Biochemist: The target is a putative Fis-like DNA-binding protein from a hydrothermal vent metagenome: MSKNASSFDSLLRDNLPKYLRKIKNMENGGGLHSMVLSLVEKPLIRIALEETDGNQTKAAHLLGVNRNTLRRKMHDYKIKIKS

The starting design is a 94-residue minibinder: SNDLDLLAIAADYDGEERTLIIMIAAMAFVGFAVLLQEAYKRTGNEIIRRIALSFTEETIKSNEKALKELPEEDKKVMRQLLRILRNVRRELNQ

Backbone model:
Amino acid sequence: MSKNASSFDSLLRDNLPKYLRKIKNMENGGGLHSMVLSLVEKPLIRIALEETDGNQTKAAHLLGVNRNTLRRKMHDYKIKIKS
Amino acid sequence: SNDLDLLAIAADYDGEERTLIIMIAAMAFVGFAVLLQEAYKRTGNEIIRRIALSFTEETIKSNEKALKELPEEDKKVMRQLLRILRNVRRELNQ
Repeated sequence: MSKNASSFDSLLRDNLPKYLRKIKNMENGGGLHSMVLSLVEKPLIRIALEETDGNQTKAAHLLGVNRNTLRRKMHDYKIKIKS
Repeated sequence: SNDLDLLAIAADYDGEERTLIIMIAAMAFVGFAVLLQEAYKRTGNEIIRRIALSFTEETIKSNEKALKELPEEDKKVMRQLLRILRNVRRELNQ
């Protein structure tokens, strides 16, 4: 585990329980998994496409998903396909 | 794009809920920046390095902007997150 990964793990262990307790008082306490995944996945896909010059096959390989899965996610997240 | 902009993500919330959304998103983004750095270290893939760097730089800007609007106890956590992000950025540029 790298120094940055260890530092982040420690920070998360020290602080995440406080925020999780507070989020249970929100309307979707059980929705944390979906929220975190969508928060990270959308910008990741966008940047991967930008760095591969819009090449969906190349972006899909880098992301470890098949092209059809990537296209569905792009549609769901409303990520624009360059002409 | 504002998909990494913490204030935009939390725009529909106020008070404690707004702070919670900002902090959860910030932690998720920093965690992912670290994971992208690890992926680059493991593969040596220059495209992954560029993805990691773009993600990290956007996240730093967003966290710095959000920091100004947080309660003091949450500012402490955000400063630690920013420290990790700045380390990631520095190492990706080496």

Where do they meet?

Structural biologist: Mostly along target helices. Binder helices 2 and 4 cover target F8, L11 and Y19. Helix 2 also reaches target L39, V40 and L44, while helix 3 lies against target I47 and its charged neighbours. None of these binders has been made or assayed, so structures and binding effects alike are predictions. Each round starts from the parent sequence, the best design so far.

Biochemist: Binder M27, in helix 2, touches target L12, L16 and Y19. Is M27→F a gain or a loss?

Structural biologist: Seemingly a wash in predicted binding. The ring reaches target F8 and L11 but leaves L16, perhaps an even hydrophobic trade. M27 stays.

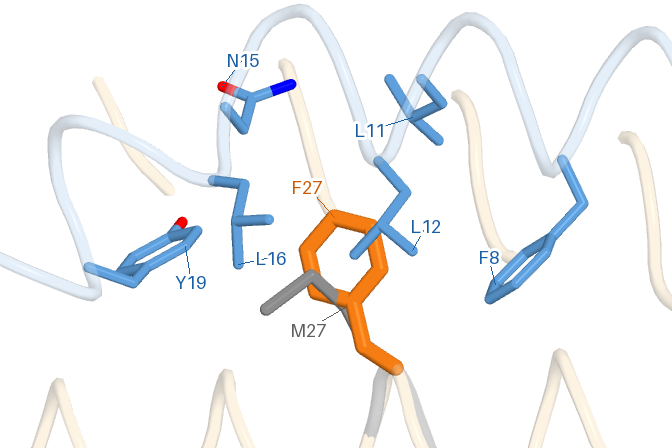
M27→F near target F8, L11, L12, L16 and Y19, with the old side chain gray, the new orange and target residues blue. Dashes in these pictures mark polar contacts in a single prediction; the discussion ignores those that don't recur across predictions.

Biochemist: Binder E58, in helix 3, pairs with target R46 but sits near the like-charged E50. What is E58→M likely to do to binding?

Structural biologist: Likely diminish it, so E58 stays. Methionine only grazes target I47, and losing the salt bridge probably outweighs any relief from repulsion.

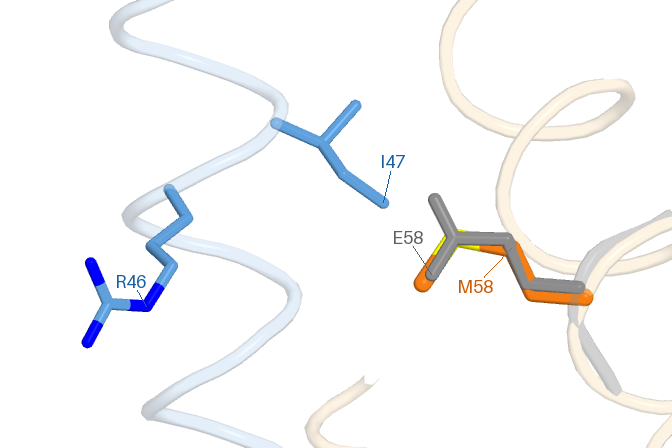
E58→M beside target R46 and I47.

Biochemist: Binder E73, in helix 4, forms a salt bridge with target K22. Would skipping E73→H mean missing a better binder?

Structural biologist: No, it is predicted to bind about the same. Histidine hydrogen-bonds to target K18 instead, apparently an even exchange.

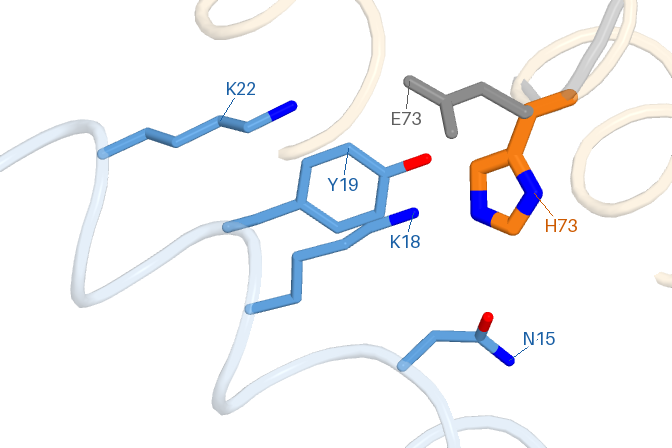
E73→H beside target K18 and K22.

Biochemist: Binder L4, in the opening loop, rests on target P43. What does L4→A do to affinity?

Structural biologist: It lowers predicted affinity, so L4 stays. Alanine makes no lasting contact, and binder S1 and D3 lose some packing, suggesting that leucine steadies the loop.

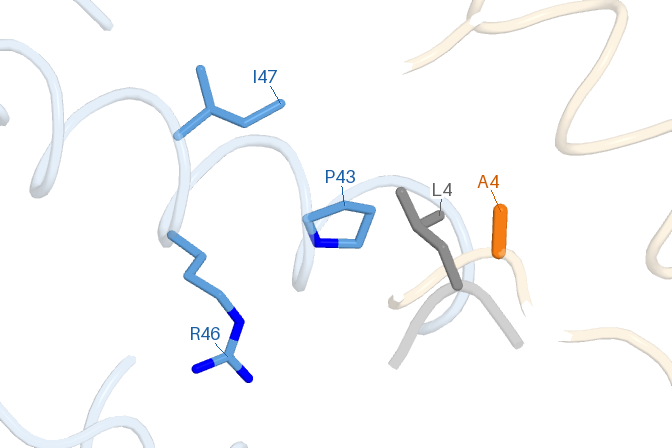
L4→A beside target P43, R46 and I47.

Biochemist: Binder S54, in helix 3, touches target I47 and hydrogen-bonds to E51. Is S54→R a gain or a loss?

Structural biologist: A predicted gain, and it enters the parent sequence. Arginine still touches target I47 and forms salt bridges with E50 and E51, which probably outweigh its closeness to the positive R46.

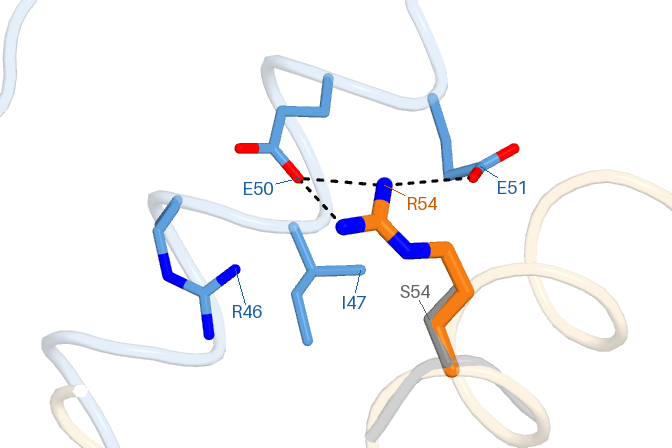
S54→R among target R46, I47, E50 and E51.

Biochemist: Binder V88, in helix 4, lies against target N4. What is V88→T likely to do?

Structural biologist: Likely nothing to predicted binding, so V88 stays. The similarly sized threonine hydrogen-bonds to target N4, perhaps merely replacing bonds to water.

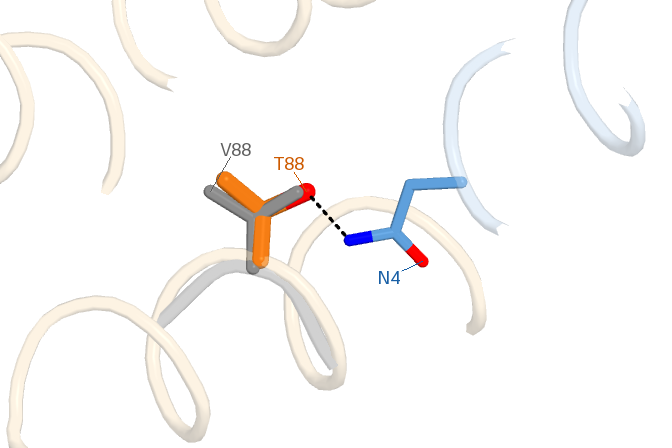
V88→T beside target N4.

Biochemist: Binder E38, in helix 2, hydrogen-bonds to target S2. Would dropping E38→A forfeit a better binder?

Structural biologist: No, computed binding is about the same. Alanine loses the bond, which may be worth little so near the target's chain end.

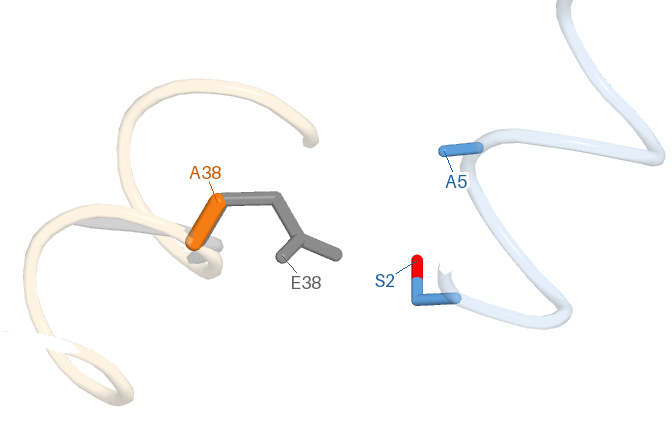
E38→A beside target S2 and A5.

Biochemist: Binder I51, in helix 3, nestles among target I47, A48, E51 and L62. What does I51→Y do to affinity?

Structural biologist: It lowers predicted affinity sharply, so I51 stays. Tyrosine touches target L44 and I47 and hydrogen-bonds to the L44 backbone, but leaves A48, E51 and L62. The ring is probably too bulky for the niche isoleucine fills.

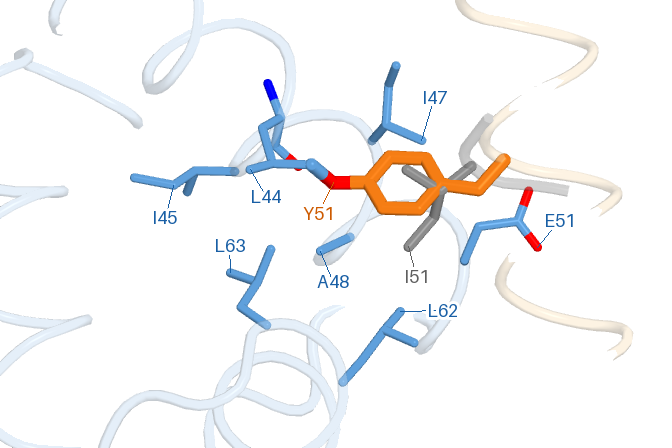
I51→Y among target L44, I47, A48, E51 and L62.

Biochemist: Binder R54 now bridges to target E50 and E51. Is R54→M a gain or a loss?

Structural biologist: A predicted loss, so R54 stays. Methionine lies against target I47 and E51 without salt bridges, suggesting that arginine's charge matters beyond its length.

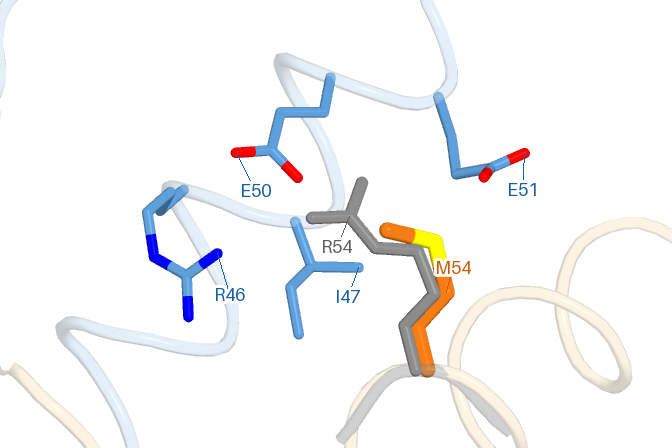
R54→M among target R46, I47, E50 and E51.

Biochemist: Back to binder V88, against target N4. What is V88→R likely to do?

Structural biologist: Likely diminish binding, going by the prediction, so V88 stays. Arginine still touches target N4, but binder V34 loses that residue and binder I84 loses target S7. Unlike threonine, it may be large enough to disturb its neighbours.

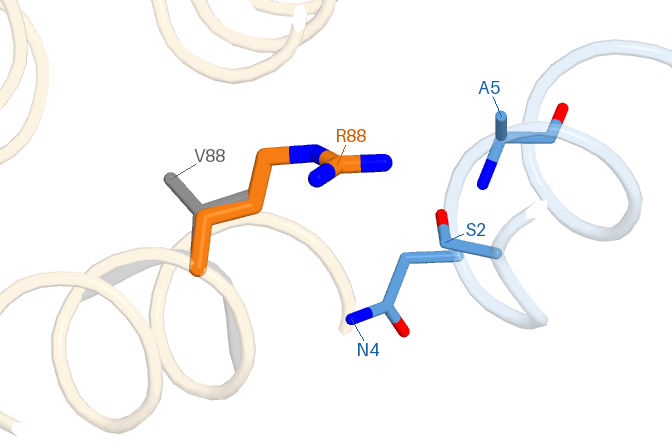
V88→R beside target S2, N4 and A5.

Biochemist: Binder L20, in helix 2, touches target Y19, K22, I23 and M26. Would skipping L20→A mean missing a better binder?

Structural biologist: Yes, it is predicted to bind better and joins the parent sequence. Alanine keeps all those partners but M26. Binder E17 also leaves target M26, meeting I23 and hydrogen-bonding to the K24 backbone. The smaller side chain may let this target loop settle differently.

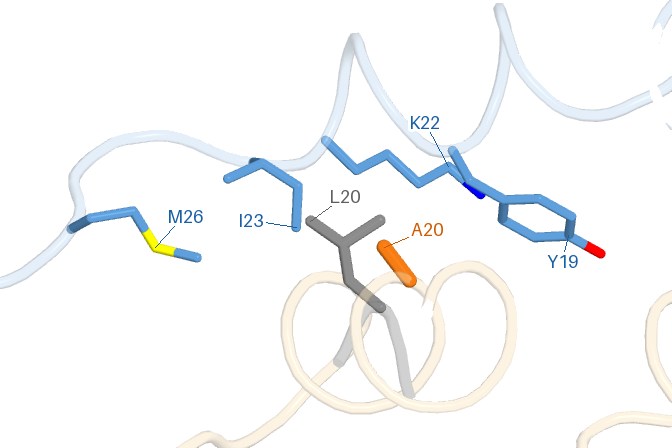
L20→A among target Y19, K22, I23 and M26.

Biochemist: Binder Q37, in helix 2, hydrogen-bonds to target N4. What does Q37→L do to affinity?

Structural biologist: Nothing meaningful; modelled affinity holds steady, and Q37 stays. Leucine only brushes target N4, so that bond seems dispensable.

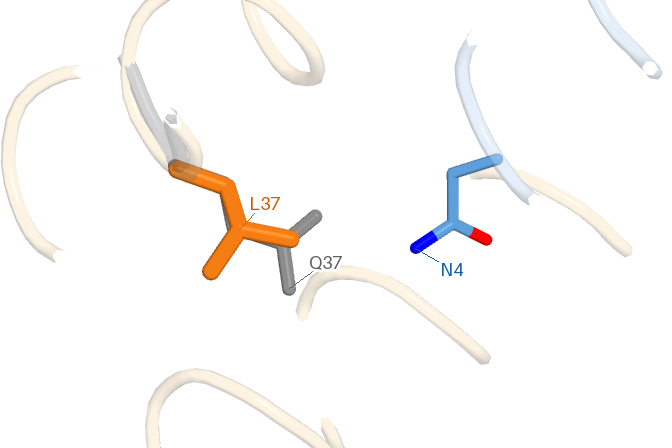
Q37→L beside target N4.

Biochemist: Binder V34, in helix 2, sits against target N4 and A5. Is V34→A a gain or a loss?

Structural biologist: Seemingly neither in the prediction, so V34 stays. Alanine scarcely reaches target A5, suggesting that this packing contributes little.

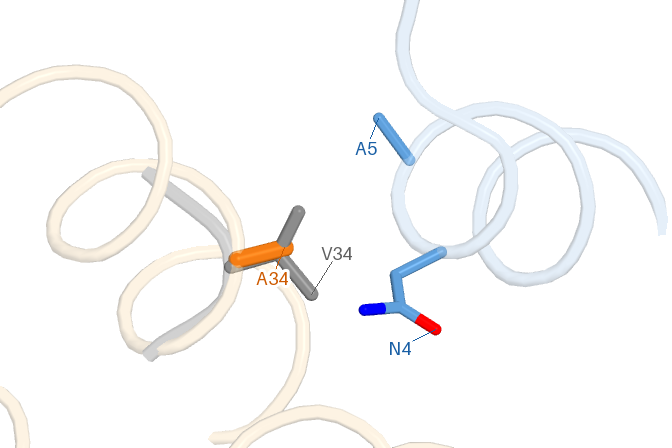
V34→A beside target N4 and A5.

Biochemist: Binder F32, in helix 2, covers target V40 and L44. What is F32→M likely to do?

Structural biologist: It is expected to enhance binding, and it enters the parent sequence. Methionine keeps both contacts, while binder L36 and F55 now reach target L44 too. A flexible chain may let them close in where the rigid ring did not.

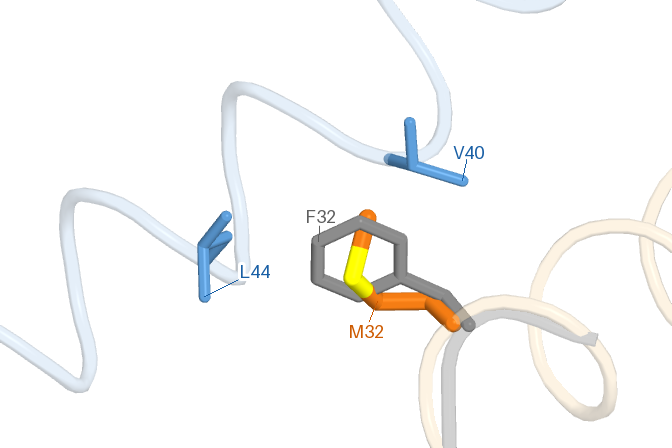
F32→M beside target V40 and L44.

Biochemist: Binder E38 still hydrogen-bonds to target S2. Would dropping E38→A on this parent sequence forfeit a better binder?

Structural biologist: No, predicted binding is again about the same. Alanine has no stable partner, so the bond still looks optional.

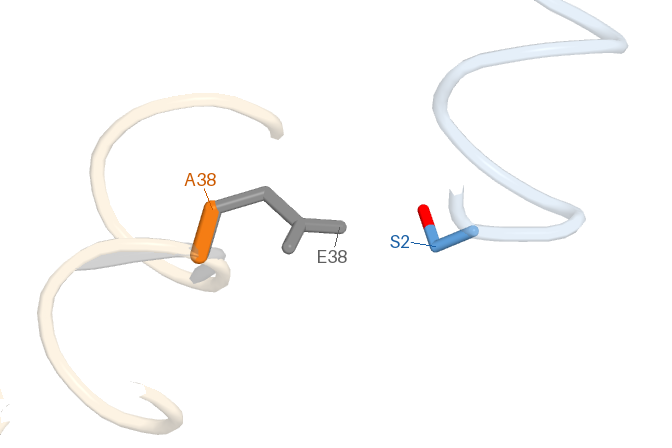
E38→A beside target S2.

Biochemist: Binder K41, in helix 2, just grazes target S2. What does K41→H do to affinity?

Structural biologist: Computed affinity holds steady, and K41 stays. Histidine makes no persistent contact, and there was probably little to lose.

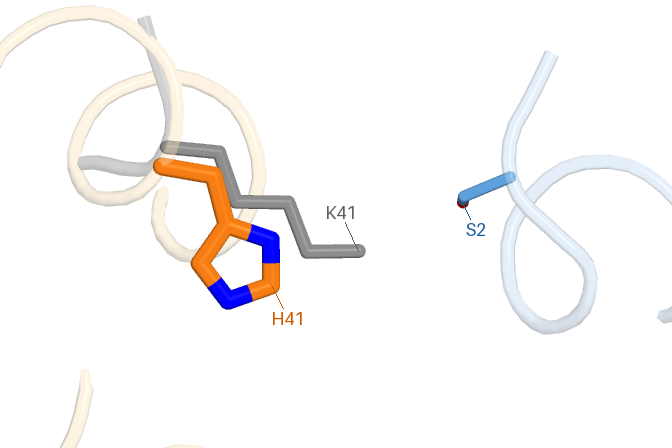
K41→H beside target S2.

Biochemist: Binder M23, in helix 2, leans on target Y19. Is M23→L a gain or a loss?

Structural biologist: A predicted wash, so M23 stays. Leucine meets the same ring, which apparently accepts either hydrophobic side chain.

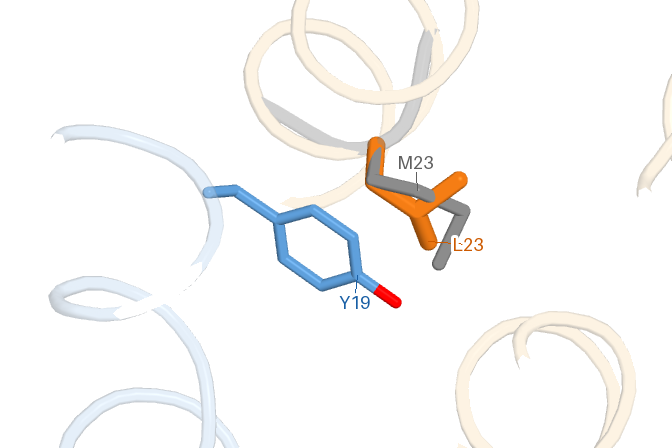
M23→L beside target Y19.

Biochemist: Which design comes out best?

Structural biologist: The one with the replacements L20→A + F32→M + S54→R. It is predicted to bind far better than the start, with a confidently modelled interface: SNDLDLLAIAADYDGEERTAIIMIAAMAFVGMAVLLQEAYKRTGNEIIRRIALRFTEETIKSNEKALKELPEEDKKVMRQLLRILRNVRRELNQ

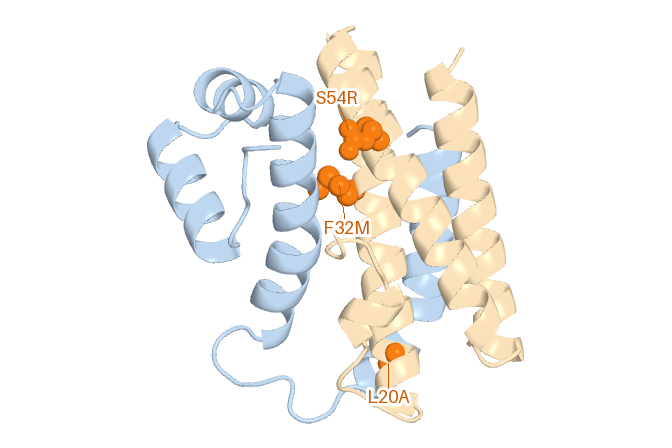
The final complex, with the target pale blue, the binder pale orange and the side chains of L20→A + F32→M + S54→R as orange spheres.

Biochemist: So what does this target want from a binder?

Structural biologist: The predictions favor well-fitted hydrophobic side chains bordered by salt bridges. On the binder, that means isoleucine at 51 against target I47 and A48, flexible methionine at 32 over target V40 and L44, and leucine at 4 on target P43. Binder position 20 does better with a small alanine beside target Y19 and I23. For charge, they favor binder R54 facing target E50 and E51, and binder E58 facing target R46.

Binder positions 23 and 27 accept the hydrophobic alternatives tried, while the replacements at 34, 37, 38, 41 and 73 make little difference. The predictions argue against trading the charges at 54 or 58 for methionine, trimming position 4 to alanine, placing a long arginine at 88 and, above all, putting a bulky tyrosine at 51.